# Design review: a two-helix minibinder against a Coriobacteriia arginine repressor

The starting design was a 64-residue minibinder that laid two helices against the arginine repressor from Coriobacteriia, whose sequence here may represent a single domain.

Target sequence: MRKRQQRHDIIRDIIREHNVKTQRDLANQLQAAGYECTQATISRDIMDMGLVKSREGYYVLPEEMRLQRMVSELVEEVHVAGNMVVVKTFSGGAAGVSAALDKASLRGALGTVAGDNTIMIAAESPEAAVEVERAIDRLRRR

Starting binder: MSRERRKERRDIISYISILAKMLKKLLRQNRKSGGGDPKIAKLIKKVKRILRVAFYELREVEAQ

In silico complex, binder last:
Amino acid sequence: MRKRQQRHDIIRDIIREHNVKTQRDLANQLQAAGYECTQATISRDIMDMGLVKSREGYYVLPEEMRLQRMVSELVEEVHVAGNMVVVKTFSGGAAGVSAALDKASLRGALGTVAGDNTIMIAAESPEAAVEVERAIDRLRRR
Amino acid sequence: MSRERRKERRDIISYISILAKMLKKLLRQNRKSGGGDPKIAKLIKKVKRILRVAFYELREVEAQ
């Protein structure tokens, strides 16, 4: 039985969907999803998965933290055109930002193409494009 | 090293490689401008800072 991997997938979902501030909060969310775990197991999972706390004090996935850093440091502008999101970066920054976007798997984004300073993101609908733009713009504010 | 940590290590190494290429390009641009373009100098500092964090993360993953 793959209980550990299944639990990690559920933890990933929980972290993406909720603001989890404590191991107790995580334990409660896991129990609600049908997983009873000791604090020792949860602590080990946090270390193994590389979970860190944001400045606001809640757990984030490593790929989301890297996306935040890349966007806040390298992204200049974000625009929407129909179902496309256009991200402008500093010179040479598009590859790194695009890689971070791919790893974070933003909801509604189908794929990206990166040049030197521009990323084109294809969204599944114009409404999804607005949500993708909002997600990126929120990270850029830092 | 667990499956999660191996994946994390690969991701960090990939980011370091991408950022190192960016830094190399910026350093070349800085040499061509004679070192006097403050926008390039500021961006070099940004990329070096991001790289420093990435190397720290790599050491943490490898130490676990």

All structures were computed, and every judgment of binding came from a predicted score for the interface rather than from measurement.

On the binder's first helix, Y15, I18, L19 and M22 covered a surface that included target M70, L74 and the glycines and alanines between G92 and A100. From the second helix, I50 rested against target R69, M70, E73 and L74, while L43 met target F90. Salt bridges surrounded this center: binder E8 and E57 paired with target R66, binder K46 and R49 with target E73, and binder E4, D11 and K25 with target R12, K103 and D116, respectively.

Each variant was made from the best design so far, called the parent.

## E4Y/D11Q

E4Y/D11Q was predicted to bind worse than the starting design. Binder E4 had hydrogen-bonded to target H8 and paired with R12; tyrosine instead lay against target D48 and M49, bonding to the M49 backbone. Binder Q11 still touched target K103 but lacked a complementary charge. Losing both salt bridges may have outweighed the new packing, though neither substitution could be blamed alone.

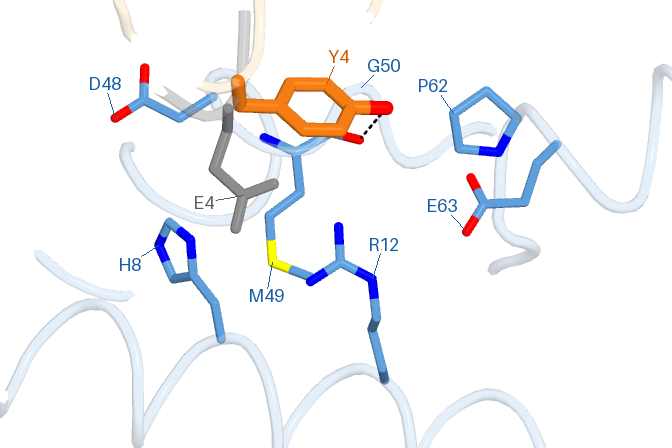
E4Y near target H8, R12, D48 and M49, with the old side chain gray, the new one orange and target residues blue. These views use one predicted model apiece and draw its polar contacts as dashes; only those that persist from model to model count as bonds in the text.

## L19K/L43I

Predicted affinity was far lower for L19K/L43I. In the parent, L19 had covered target M70 and L43 had met target F90. The variant could not be placed reliably, so its contacts were unknown. Burying a charged lysine against methionine was a plausible cause, although the altered branching at binder position 43 may have contributed.

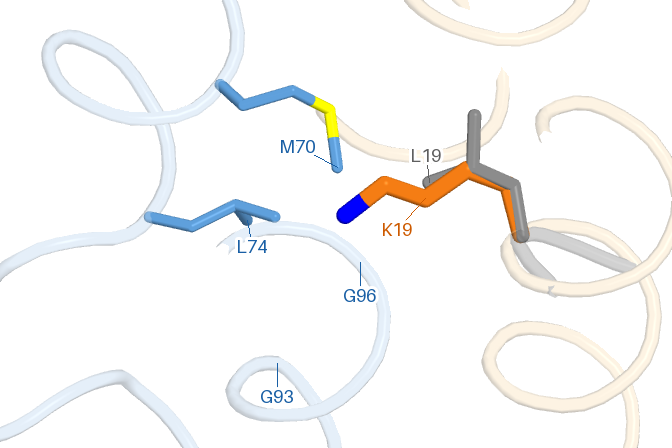
L19K laid onto the parent's pose, beside target M70, L74, G93 and G96.

## Y15S/I18V/V53F

Y15S/I18V/V53F was far inferior by the score. Binder Y15 had spanned target R66, A99 and A100, while binder I18 touched target A95 and binder V53 touched target R69. No dependable pose emerged. Shrinking two neighboring side chains on the first helix probably removed too much nonpolar surface, but the effect of V53F could not be separated.

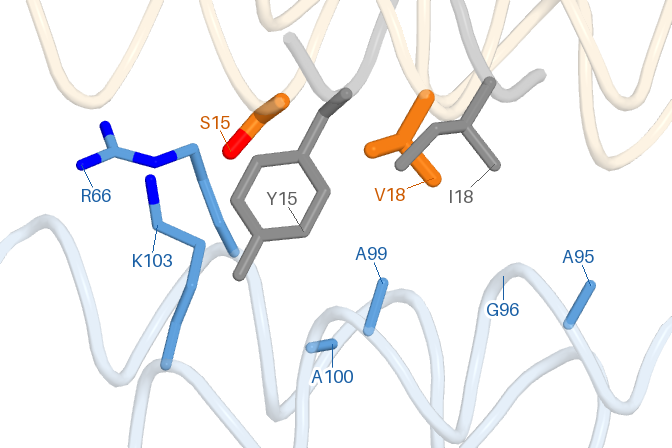
Y15S/I18V near target R66, A95, A99 and A100.

## D11Q/I50L/V53F

D11Q/I50L/V53F was predicted to bind better and became the parent. On the second helix, L50 kept isoleucine's contacts with target R69, M70, E73 and L74, and F53 set a ring against target R69. Binder Y15 also reached target M70, and binder K46 reached target F90.

The salt bridges from binder D11 to target K103 and from binder E57 to target R69 disappeared. Fuller nonpolar packing seemed to more than compensate, although the credit belonged to the combination.

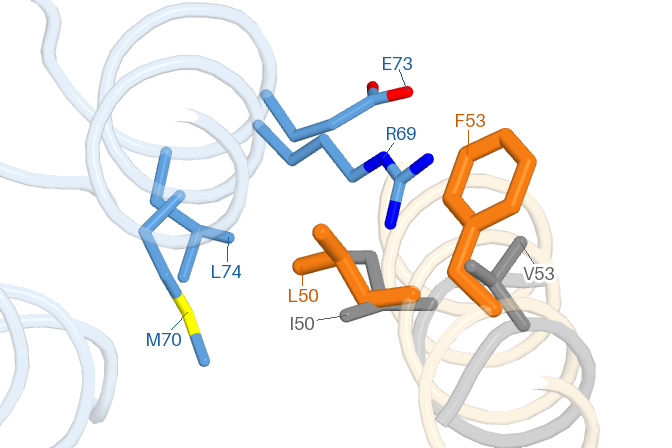
I50L/V53F against target R69, M70, E73 and L74.

## Q11D/L50N

The predicted effect of Q11D/L50N was strongly negative. Aspartate restored the salt bridge to target K103, but asparagine traded leucine's broad packing for a hydrogen bond to target E73. Binder Y15 also left target A99 and A100, and binder I18 left target A95. Since the starting design had accommodated D11, the likelier cause was a polar side chain in the nonpolar center.

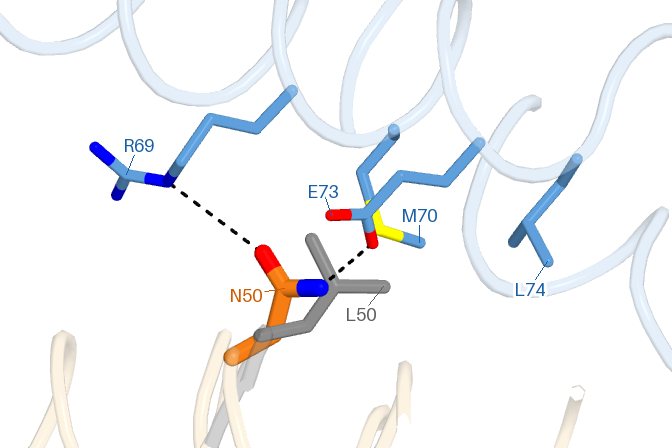
L50N among target R69, M70, E73 and L74.

## S14F/M22I

S14F/M22I was inferior to the parent by the score. Binder S14 had lacked a steady partner, whereas phenylalanine reached target K103. Binder M22 had lain over target G92 and G93, but isoleucine only grazed target L74 and G96. The binder shifted, and its Y15 lost target A99 and A100. Either the added bulk or the shorter, branched residue could have unseated the first helix.

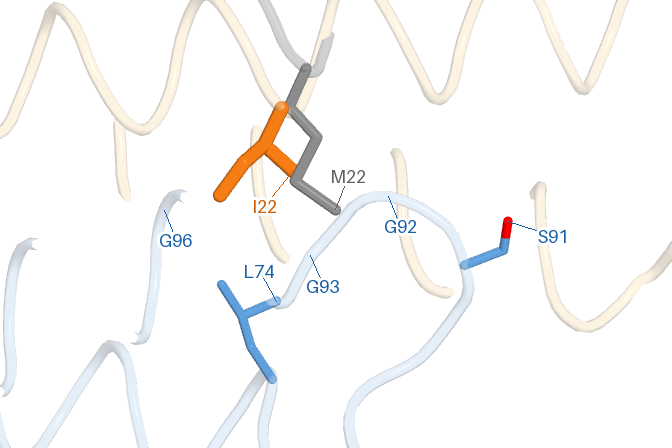
M22I near target L74, G92, G93 and G96.

## M22F/A54F

Predicted affinity was higher with M22F/A54F, and both substitutions were carried forward. Binder F22 retained methionine's contacts with target G92 and G93 and extended to S91. On the second helix, A54 had made no lasting contact, but F54 reached target R66 and M70, while neighboring binder F53 added target M65 and R66.

A flat ring can suit the exposed backbone of glycines, and the other ring probably filled space that alanine had left empty. Their separate contributions were not resolved.

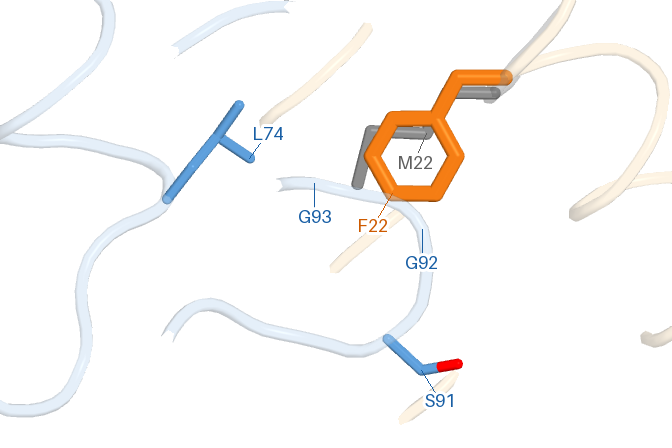
M22F beside target L74, S91, G92 and G93.

## I18Y/F54N

I18Y/F54N was predicted to be deleterious. Where binder I18 had touched target A95, tyrosine lay on target G96 and hydrogen-bonded to the G92 and G96 backbone. Binder N54 bonded to target R66 but gave up the ring's packing. Binder L19 also lost target M70, and binder K25 lost target D116. The new hydrogen bonds apparently did not repay these losses, particularly around the methionine.

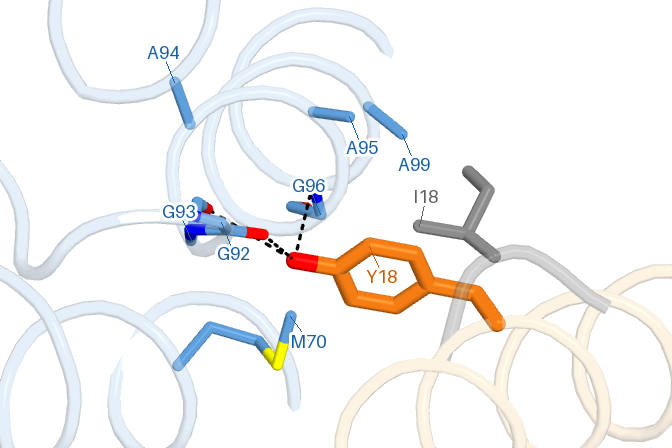
I18Y near target M70, G92, A95 and G96.

## F53W/E57D

F53W/E57D was predicted to be neutral, and the parent was kept. Tryptophan covered target M65, R66 and R69 just as phenylalanine had. The shorter binder D57 stopped packing against target R66 but held the salt bridge. This end of the second helix appeared to tolerate size changes when ring and charge were preserved.

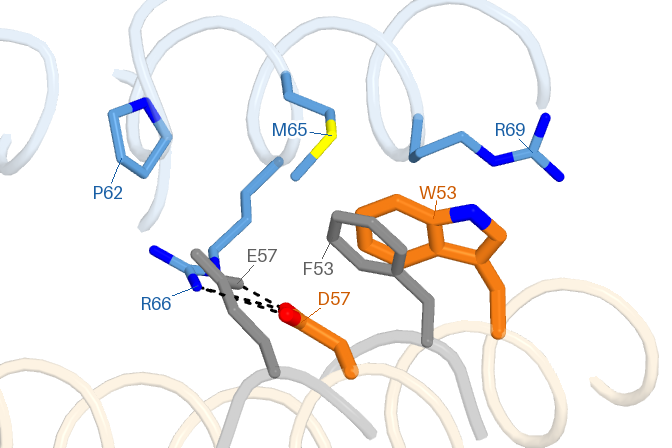
F53W/E57D beside target P62, M65, R66 and R69.

## E4Y/L43M

By the score, E4Y/L43M was level with the parent and was not adopted. Tyrosine again exchanged target H8 and R12 for D48 and M49. Methionine kept leucine's contact with target F90, which binder F22 and L26 now also touched. Binder K46, however, lost both that ring and its salt bridge to target E73, so gains and losses may have cancelled.

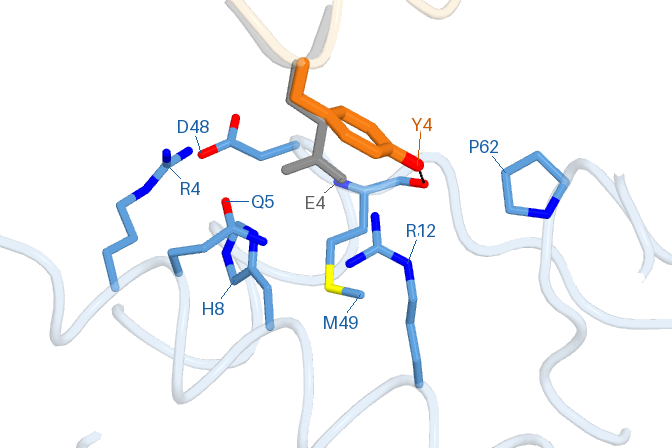
E4Y with target H8, R12, D48 and M49.

## I18F/K39R

I18F/K39R left predicted affinity about the same, so the parent stayed. Binder F18 reached beyond target A95 to M70, G93 and G96, but binder L19 lost target M70 and binder Y15 lost target A99. The ring seemed to redistribute packing among neighbors without improving it. Neither lysine nor arginine at binder position 39 engaged the target steadily.

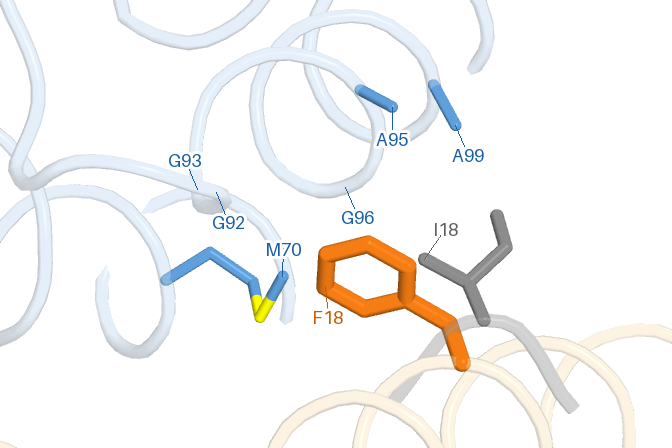
I18F against target M70, G93, A95 and G96.

## E4Y/K39R/L43M

The predicted effect of E4Y/K39R/L43M was negligible, and none was retained. Binder Y4 traded glutamate's partners for target D48 and M49, and the previously unengaged position 39 merely brushed target F90. Binder M43, F22 and L26 gathered around that ring, while binder K46 lost its polar bonds to target E73, again suggesting an even exchange.

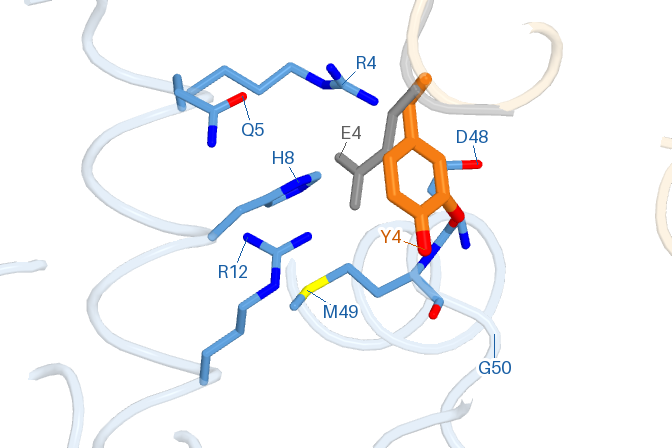
E4Y amid target Q5, H8, R12, D48 and M49.

## E4Y/I18F

E4Y/I18F was predicted to bind about as well as the parent, which remained in place. Binder Y4 moved from target H8 and R12 to D48 and M49. Binder F18 again spread onto target M70, G93 and G96 as binder Y15 and L19 lost contacts. Combining the two rings revealed no added benefit.

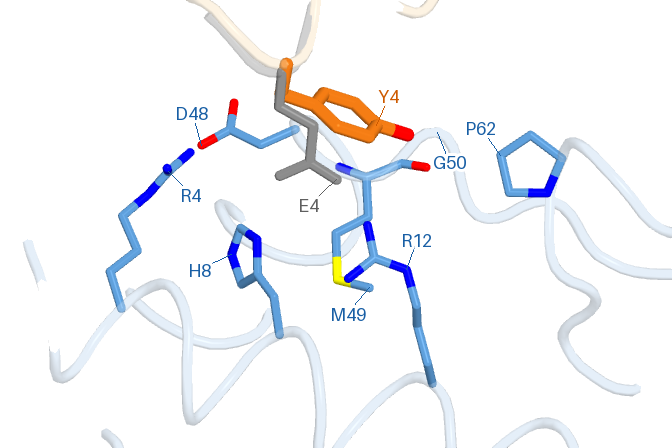
E4Y beside target H8, R12, D48, M49 and P62.

## R3A/E4Y/K39R

R3A/E4Y/K39R roughly tied with the parent by the score and was set aside. Alanine removed a positive charge near target R2, tyrosine made its usual switch to target D48 and M49, and binder R39 found no steady partner. Any repulsion relieved at this edge of the interface was probably minor.

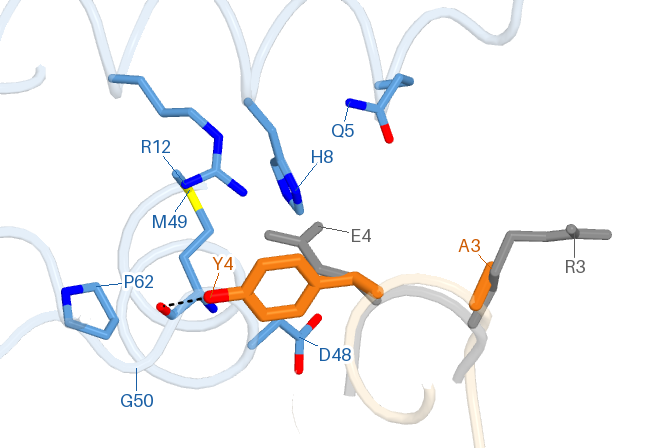
R3A/E4Y near target Q5, H8, R12, D48 and M49.

## S2N/E4Y

With S2N/E4Y, predicted affinity was essentially unchanged, and the parent stood. Binder S2, in the N-terminal loop, had only skimmed target R4, and asparagine made no persistent contact. This left a fairly clean view of E4Y: in this parent, tyrosine's contacts with target D48 and M49 seemed worth about as much as glutamate's with target H8 and R12.

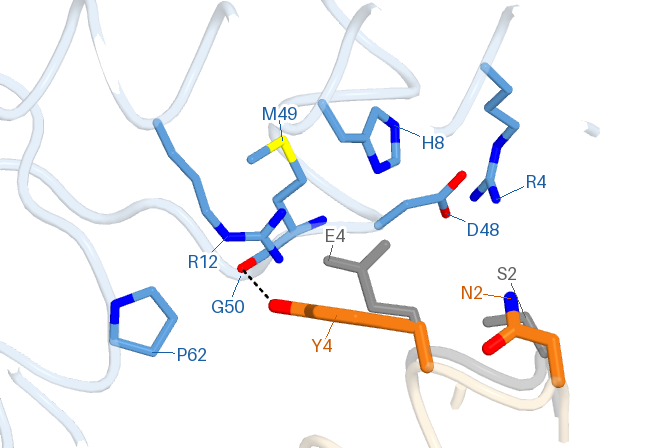
S2N/E4Y near target R4, H8, R12, D48 and M49.

## R5Q/F22Q

R5Q/F22Q had a neutral predicted effect and was not carried forward. Binder position 5 lost only a faint contact with target D48. Glutamine at binder position 22 covered less than the ring had, but stayed on target G92 and hydrogen-bonded to the S91 backbone. That exposed backbone apparently offered a polar alternative to aromatic packing.

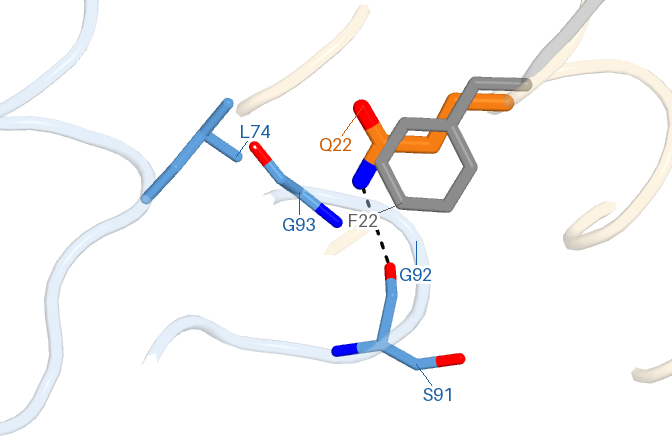
F22Q beside target L74, S91, G92 and G93.

## K46E/E57I

K46E/E57I was predicted to bind far worse. Binder K46 had paired with target E73, bonded to its backbone and touched target F90, while binder E57 had paired with target R66. The variant gave no trustworthy pose. Placing an acid beside target E73 while removing a partner of target R66 probably disrupted charge matching along the second helix, though neither substitution was tested alone.

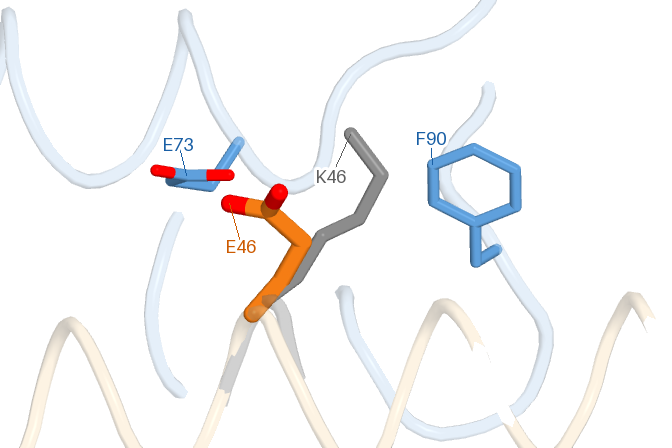
K46E laid onto the parent's pose, beside target E73 and F90.

## D11Q/M22F/I50L/V53F/A54F

The best design overall was the parent established by M22F/A54F, which also carried D11Q/I50L/V53F. It was far superior to the starting design by the score, and its interface was modelled with confidence.

Final binder: MSRERRKERRQIISYISILAKFLKKLLRQNRKSGGGDPKIAKLIKKVKRLLRFFFYELREVEAQ

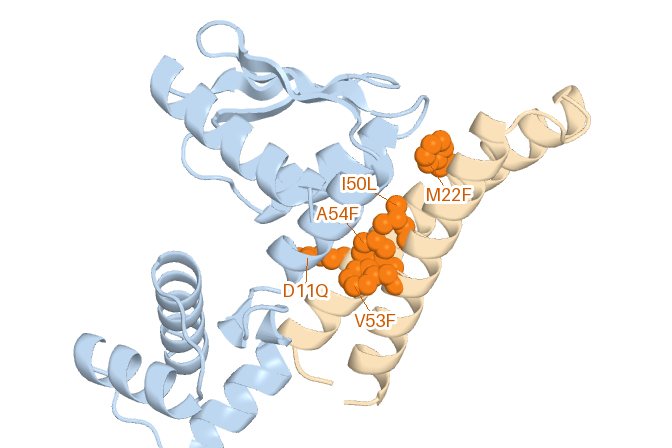
The final complex, with the target pale blue, the binder pale orange and side chains that differ from the start as orange spheres.

## What the predictions favored

The predictions favored a nonpolar center around target M70 and the nearby glycines and alanines, supplied by binder Y15, I18, L19 and L50. Rings at binder positions 53 and 54 extended it along target M65, R66 and R69. At the rim, they favored a positive binder residue at 46 facing target E73 and an acid at 57 facing target R66. Binder E8, K25 and R49 also formed salt bridges but were never varied.

Several binder positions allowed alternatives: isoleucine or phenylalanine at 18, phenylalanine or glutamine at 22, leucine or methionine at 43, and phenylalanine or tryptophan at 53. Substitutions at positions 2 through 5 and 39 offered no predicted gain.

Because substitutions always came in groups, the cautions remained inferences. On the binder, the predictions argued against shrinking 15 and 18 together, pairing bulk at 14 with isoleucine at 22, and abandoning the charge pairs at 46 and 57. They also disfavored lysine at 19 and asparagine at 50 or 54, even where a new hydrogen bond replaced the lost packing.